The target is the REP-associated tyrosine transposase from Oscillatoriaceae.

Target sequence: MPNYRRPHVSGGTYFITQVTYQRVPWLCSDIGKKALREAIAKVREKYPFSIEAFVLLPDHFHGLWTLPPDDPDFSVRLRLIKTYVTKHYGQQLGINRAVSWSRHKRG

Starting binder: QPIVWLENDKKAKKLLKKLDKLVEKFLKKGLITAKDLEKLGRKAQKLLKKEGIDIHIVIAFGDSPYVIRVRKDKIEVTELSDEE

In silico complex, binder last:
């Protein structure tokens, strides 16, 4: 029986959309796919969640993730995934600027 | 061309595809306003009600300061100052 996944869509399940900065279409490149797979696996080691579904498009992705009831912080998970990709793969992807996924506040 | 990681949950895949189609309509507009996010949130909520599903839908676009959080019975717009 799969021990890290539950076939469940409930109040603890999140549909998340993340768009790349300025819609630069790097997500479906071989390096982009590798970076995301690695980042997600790495973050799941410390911040568990079940991936019910996941789709990757050139300039955005969607995740349908079920988070544990006692640690339901999707924002931390998403932030860590994005930071990992930028830190470890940013130069290879040509996204080594400070803003690779989302805008930052000015100032 | 899309890459989908599935663990044998057909309902999750079907829901994800429906939500993706909805989001794609707004992504094609190029510029996403607060009104677009509100409209997207209302359409997403209608889908949740139709499917009888109550999940958190969180949509944040990189060029918008706001995120829409949608539940079956609630829609919230929040500022990204702390999170996306």
């Amino acid at each position: 029986m799969p021990n890290y996944r539950r076939p469940h869509v409930s109040g603890g399940t999140y549909f998340i959309t993340q768009v790349t900065y300025q819609r630069v279409p790097w997500l479906c490149s071989d390096i982009g796919k590798k970076a995301l797979r690695e980042a997600i696996a790495k973050v799941r080691e410390k911040y568990p969640f079940s991936i019910e579904a996941f789709v990757l498009l050139p300039d955005h992705f969607h995740g349908l993730w079920t988070l544990p009831p006692d640690d339901p912080d999707f924002s931390v998970r998403l932030r860590l995934i994005k930071t990992y990709v930028t830190k470890h793969y940013g130069q290879q992807l040509g996204i080594n600027r400070a803003v690779s996924w989302s805008r930052h506040k000015r100032g | 061309q899309p890459i989908v990681w599935l663990e044998n949950d057909k309902k999750a895949k079907k829901l994800l595809k429906k939500l993706d189609k909805l989001v794609e309509k707004f992504l094609k507009k190029g510029l996403i306003t607060a009104k677009d996010l509100e409209k997207l949130g209302r359409k997403a909520q209608k889908l949740l009600k139709k499917e009888g599903i109550d999940i958190h839908i969180v949509i944040a676009f990189g060029d918008s300061p706001y995120v829409i959080r949608v539940r079956k019975d609630k829609i919230e717009v929040t500022e990204l100052s702390d999170e996306e």

Every structure and every binding effect in this talk is computed; none has been measured in a laboratory.

## Mutant 1: L19F, I57T, V58S

We begin with three swaps in the binder. L19, on helix 1, packs on the target's F15. I57, on strand 2, packs on F15 too. Its neighbor V58 packs on F74 and shares backbone H-bonds with F15 and T17.

Computed binding goes down, so the starting design remains the best design so far. F19 still packs on F15, but T57 hardly reaches it, and S58 loses F74 and the backbone pairing with F15. Probably the smaller, more polar side chains on strand 2 suit this greasy surface poorly, though the three swaps can't be separated.

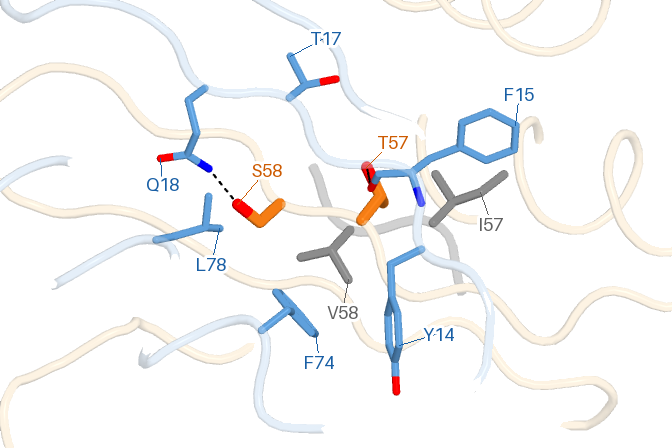
V58S and I57T in close-up, old side chains gray, new ones orange, and target residues, including F15, T17 and F74, blue. The close-ups each come from a single predicted structure, whose polar contacts are dashed; the text goes by what most predictions agree on, which may be fewer bonds.

## Mutant 2: V4M, L16F, D20W

V4, on strand 1, only grazes the target's F54 and V55. L16, on helix 1, packs on A53, F54, V55 and H62. D20, one turn along, H-bonds to H60 and H62.

This mutant is predicted to bind more tightly, and all three swaps carry forward. F16 keeps L16's contacts and adds F15, G63 and L64. W20 gives up the H-bonds but packs on V55 and H62, while the binder's E24 now H-bonds to H62. A likely reason is the larger aromatic surface against a mostly nonpolar patch. M4 still only grazes F54.

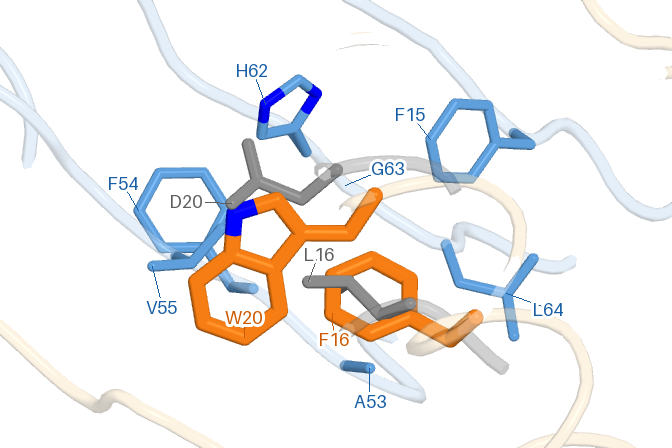
L16F and D20W in close-up, with target residues F15, A53, F54, V55, H62, G63 and L64.

## Mutant 3: E7S, D82N

E7 sits in the loop after strand 1, with no steady contact to the target. D82, near the binder's C-terminal end, comes only loosely near H104.

The result is a predicted gain, and both swaps are kept. S7 now packs on the target's E52, pairs with it backbone to backbone, and H-bonds to its backbone through the side chain. Losing a negative charge beside acidic E52 plausibly helps. N82 makes no steady contact, so its share is unclear.

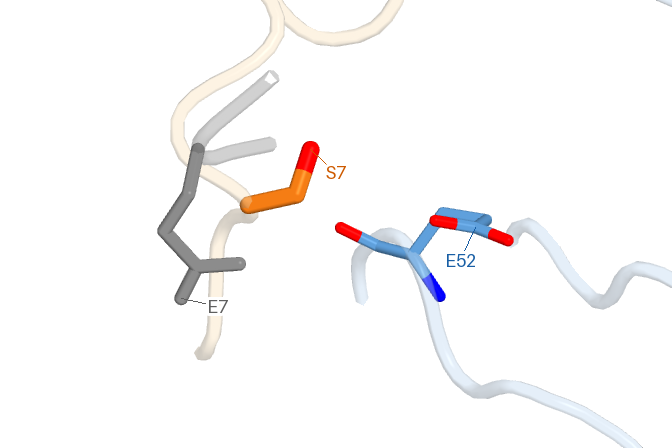
E7S in close-up, with the target's E52.

## Mutant 4: L80F, E84R

Both swaps are in the C-terminal tail. L80 packs on the target's S75 and L78; E84 barely reaches R79.

Computed binding stays level, and the best design so far is unchanged. F80 packs on the same two residues, and R84 finds no steady contact. One nonpolar side chain seems to do the other's job at 80.

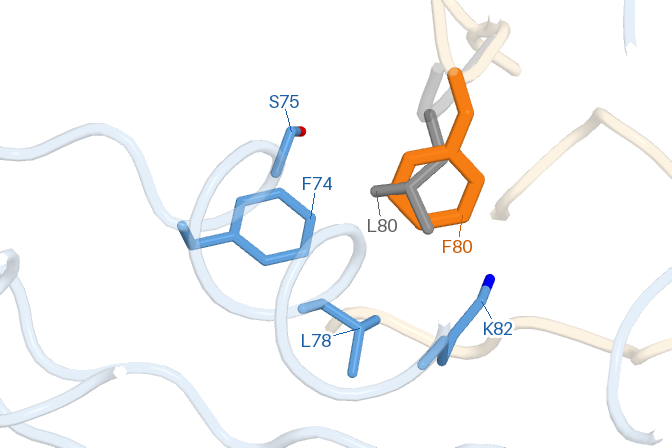
L80F in close-up, with target residues F74, S75, L78 and K82.

## Mutant 5: I32V, E83D

I32, in the loop after helix 1, has no steady contact with the target. E83, in the tail, lies against D73, acid beside acid.

There is no real change in predicted binding, and neither swap is kept. V32 still touches nothing steadily. D83 leaves D73 and just grazes R79, while R69 and L80 of the binder lose their contacts with S75. The contacts don't show why these shifts leave the prediction level.

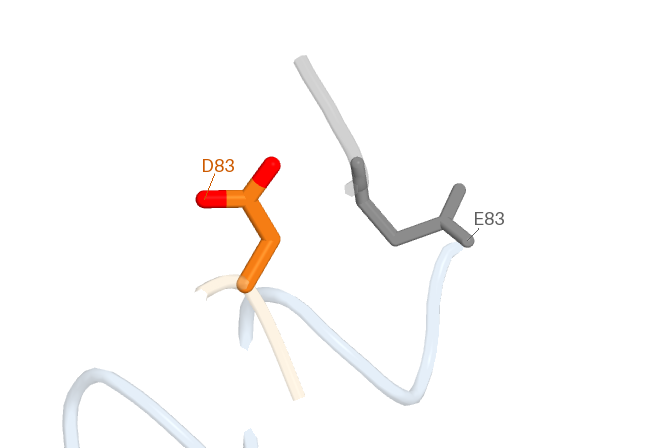
E83D in close-up, the old binder laid onto the new pose, with no target residue close enough to be drawn.

## Mutant 6: E83N, E84Y

Here is the tail again. E83 still sits by the target's D73, and E84 still grazes R79.

The prediction hardly moves, and the best design so far stands. Neither N83 nor Y84 makes a steady contact. Removing the like charge near D73 brings no visible benefit, perhaps because the tail contributes little here.

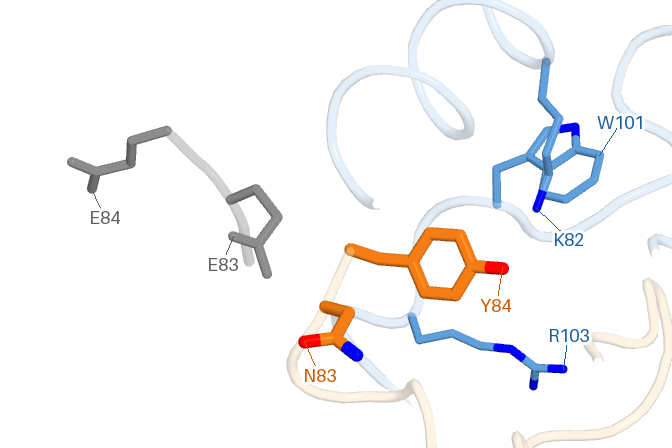
E83N and E84Y in close-up, the old binder laid onto the new pose, with target residues K82, W101 and R103.

## Mutant 7: M4F, E24L

M4, on strand 1, now packs on the target's V55. E24, on helix 1, H-bonds to both H60 and H62.

This mutant is predicted to bind more weakly, and both swaps are dropped. F4 still packs on V55, but L24 barely touches H60 and its H-bonds are gone. Leucine's side chain can't H-bond, a likely part of the loss. The binder's L6 also leaves A53, and S7 loses its side-chain H-bond to the backbone of E52, so M4F isn't cleared.

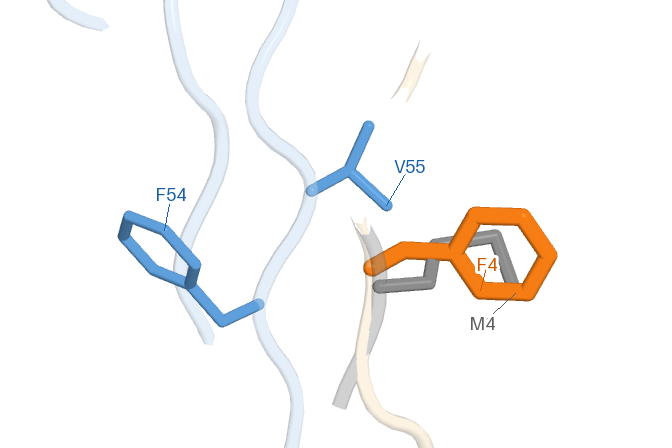
M4F in close-up, with target residues F54 and V55.

## Mutant 8: I3W, M4V, E83D

I3 begins strand 1, packing on the target's K33 and L56 and pairing with L56 through the backbone. M4 packs on V55, and E83 sits near D73.

Computed binding comes out about even, so nothing carries forward. W3 keeps L56 and its backbone pairing but trades K33 for F54. V4 still packs on V55, and D83 touches nothing steadily. The larger ring at position 3 shows no clear advantage.

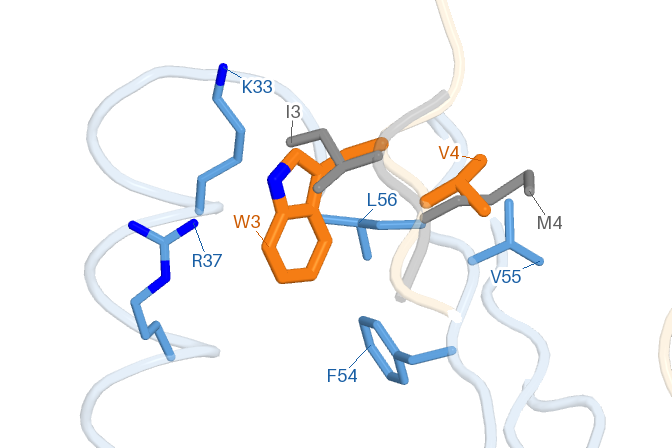
I3W and M4V in close-up, with target residues K33, R37, F54, V55 and L56.

## Mutant 9: I55S, G62Q

I55 leads into strand 2 and packs on the target's T13. G62, in the loop after that strand, has backbone H-bonds with V19 and R103.

We see a predicted loss, and the best design so far stays. The whole pose shifts. S55 lets go of T13; Q62 packs on Q18 and V19 but loses both backbone H-bonds. The small, polar serine probably can't replace isoleucine's packing, but the shift blurs each swap's share.

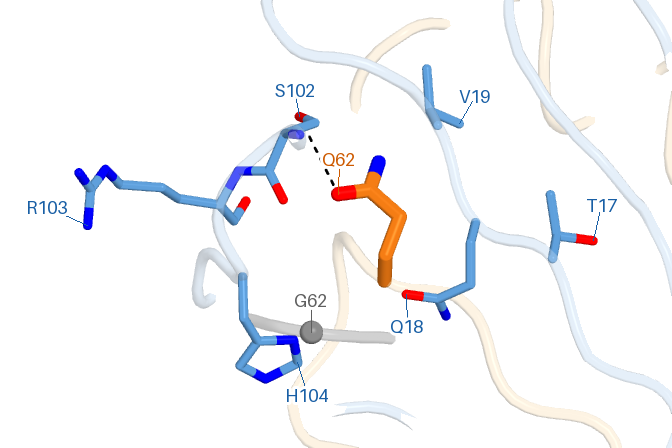
G62Q in close-up, the old binder laid onto the new pose, with target residues T17, Q18, V19, S102, R103 and H104.

## Mutant 10: H56T, G62W

H56, on strand 2, packs on the target's Y14, pairs with T13 and F15 through the backbone, and H-bonds to the backbone of G11. G62 is the loop glycine we just met, back in place.

Computed binding goes up, and both swaps carry forward. T56 keeps everything but the G11 H-bond. W62 packs on Q18, T20, Y21, W26, K82 and V85, H-bonds to T86, and keeps the backbone pairing with V19. Its broad aromatic surface is the likely source of the gain, though H56T came along with it.

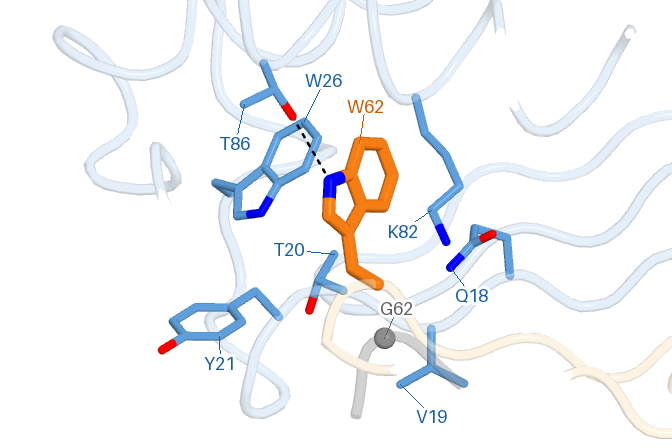
G62W in close-up, with target residues Q18, V19, T20, Y21, W26, K82 and T86.

## Mutant 11: I3W, L47I, F61V

I3W returns. L47, on helix 2, has no steady target contact. F61, on strand 2, packs on the target's V19 and H-bonds to K82 through its backbone.

Predicted binding falls sharply, and the best design so far is untouched. W3 keeps all of I3's contacts, and V61 still packs on V19 but loses the K82 H-bond. That one lost contact hardly accounts for so large a drop, and nothing else at the interface offers a fuller answer.

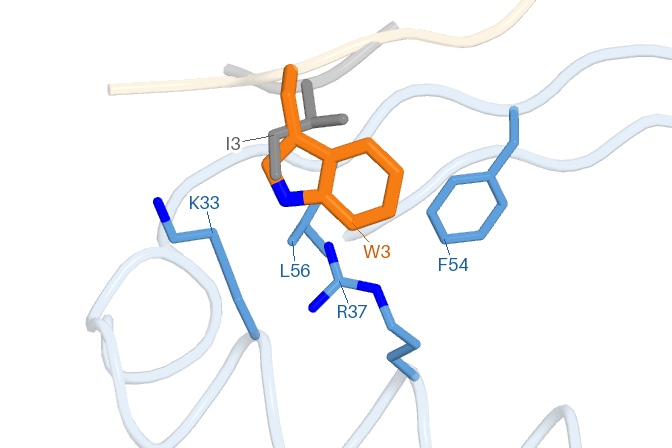
I3W in close-up, with target residues K33, R37, F54 and L56.

## Mutant 12: A12Y, T56Y

A12, on helix 1, just grazes the target's L64. T56 packs on Y14 and pairs with T13 and F15.

This is a large predicted loss, and both swaps are dropped. Yet Y12 now packs on L64, and Y56 adds G11 while keeping the old contacts. The contacts don't explain the result; more touching isn't always better.

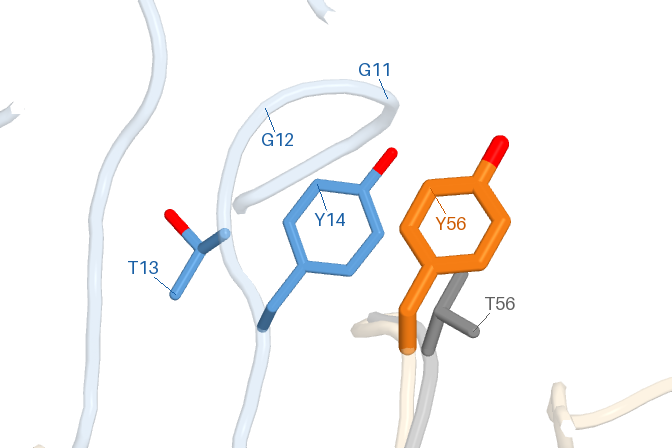
T56Y in close-up, with target residues G11, G12, T13 and Y14.

## Mutant 13: L6I, V58I, E84D

L6, on strand 1, packs on the target's A53. V58 packs on I16 and F74 and pairs with F15 and T17. E84 loosely touches K105.

Computed binding barely changes, so the best design so far holds. I6 keeps A53, and I58 keeps V58's contacts while adding Y14. D84 ends up against acidic D73. Similar nonpolar side chains appear interchangeable at 6 and 58.

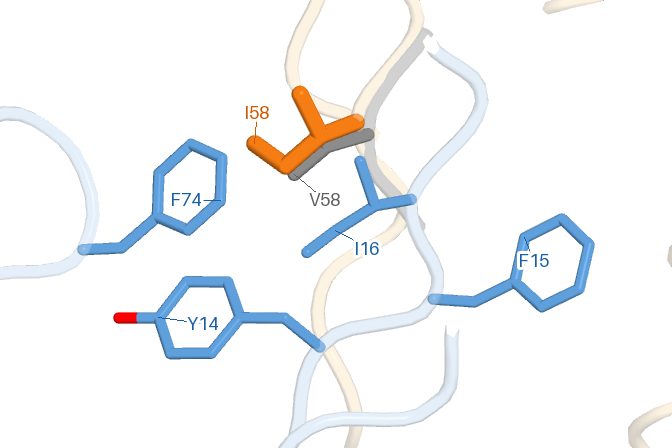
V58I in close-up, with target residues Y14, F15, I16 and F74.

## Mutant 14: W5V, V58S

W5, on strand 1, packs on the target's I51, E52 and A53 and pairs with F54. V58 is as before.

The mutant is predicted to bind more weakly, and neither swap stays. V5 keeps only the F54 pairing. S58 keeps F74 and its backbone H-bonds but loses I16. Lost nonpolar surface at both positions is the likely reason.

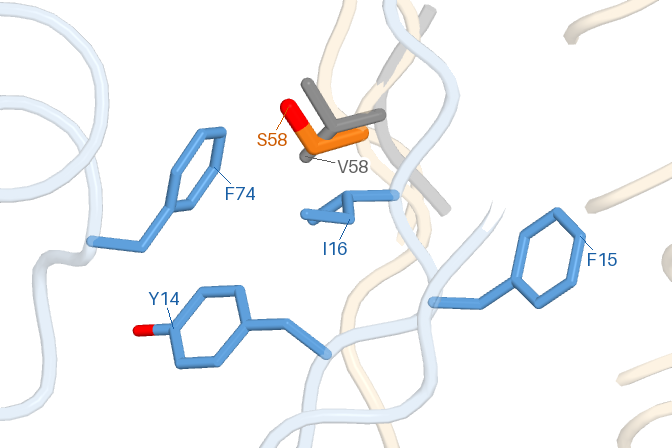
V58S in close-up, with target residues Y14, F15, I16 and F74.

## Mutant 15: V58W, W62L

Now both ends of this stretch change: V58, against I16 and F74, and W62, with its wide set of contacts around Y21 and W26.

Computed binding drops a long way, and the best design so far remains. The pose shifts: W58 pairs with T13 and F15 instead of F15 and T17, and L62 sits by I16, F74 and L78, away from Y21 and W26. The bulk at 58 may not fit the original alignment, but the two swaps can't be untangled.

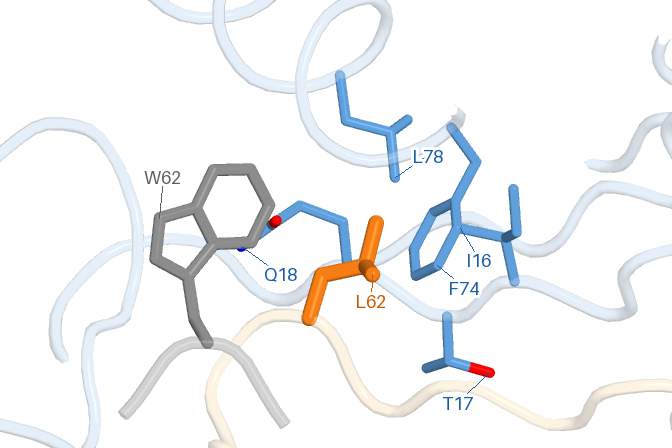
W62L in close-up, the old binder laid onto the new pose, with target residues I16, T17, Q18, F74 and L78.

## Mutant 16: I57P, L80T

I57 packs on the target's F15 from strand 2. L80 packs on S75 and L78 from the tail.

A large predicted loss follows, and both swaps are dropped. P57 barely touches F15; T80 keeps S75 but exchanges L78 for R79. Proline lacks a backbone N-H and often disrupts strands, so I57P is the likelier culprit, though not an isolated one.

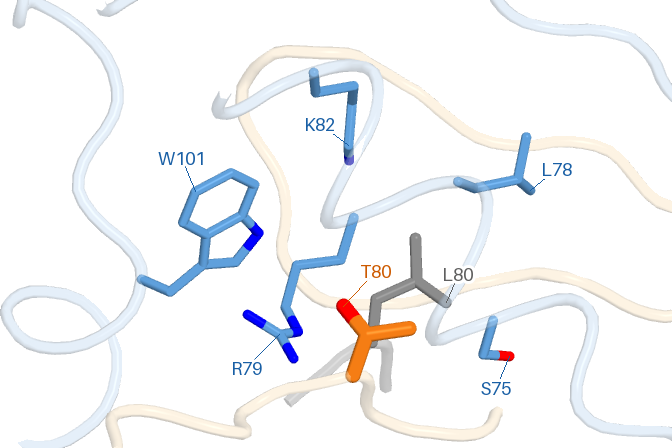
L80T in close-up, with target residues S75, L78, R79, K82 and W101.

## Mutant 17: E24D, W62G, D63E

E24 H-bonds to the target's H60 and H62, W62 covers its broad patch, and D63 packs on Y21.

Predicted binding weakens, and the best design so far keeps its place. D24 holds both H-bonds, and E63 H-bonds to the backbone of Q22. G62, however, only grazes its surroundings. The lost tryptophan surface is the probable reason.

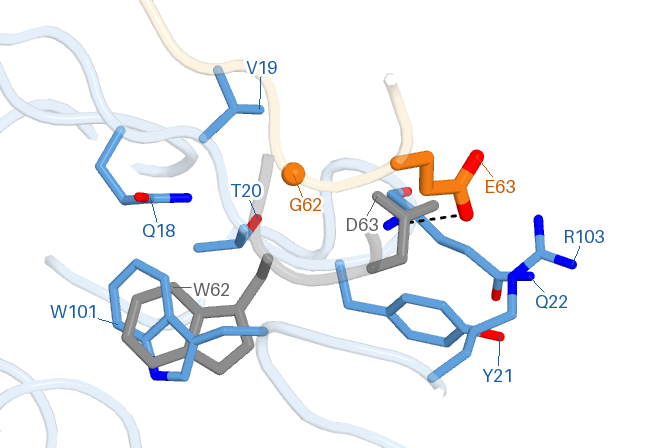
W62G and D63E in close-up, with target residues Q18, V19, T20, Y21, Q22, W101 and R103.

## The final design

The overall best is the mutant with H56T and G62W, which also carries V4M, E7S, L16F, D20W and D82N. It is predicted to bind far more tightly than the starting design.

Final binder: QPIMWLSNDKKAKKLFKKLWKLVEKFLKKGLITAKDLEKLGRKAQKLLKKEGIDITIVIAFWDSPYVIRVRKDKIEVTELSNEE

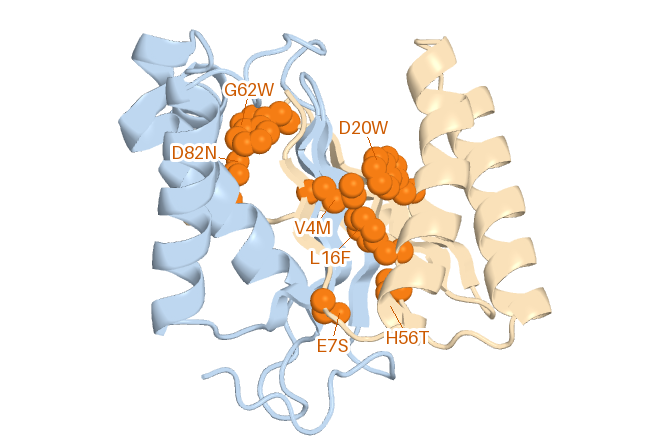
The whole final complex, target pale blue and binder pale orange, with the side chains that differ from the start as orange spheres.

## What this target wants

The predictions favor a binder that lays two strands and a helix across a largely nonpolar surface. On strand 1, keep W5 for its packing, with nonpolar neighbors at 3, 4 and 6; W at 3 earns nothing clear. At 7, a small polar serine appears to suit the spot beside E52 better than an acid does.

On helix 1, aromatic F16 and W20 look favorable, though they arrived together. Position 24 wants an acid that can H-bond to H60 and H62: aspartate keeps those contacts, leucine loses them.

On and just before strand 2, the predictions favor nonpolar side chains at 55, 57 and 58. Valine and isoleucine both serve at 58, while serine and tryptophan appear only in weaker mutants. Avoid proline at 57 and be wary of tyrosine at 56. At 62, tryptophan looks best; glutamine, leucine and glycine all sit in weaker mutants, always with other swaps. The tail at 83 and 84 tolerates much, so effort is better spent elsewhere.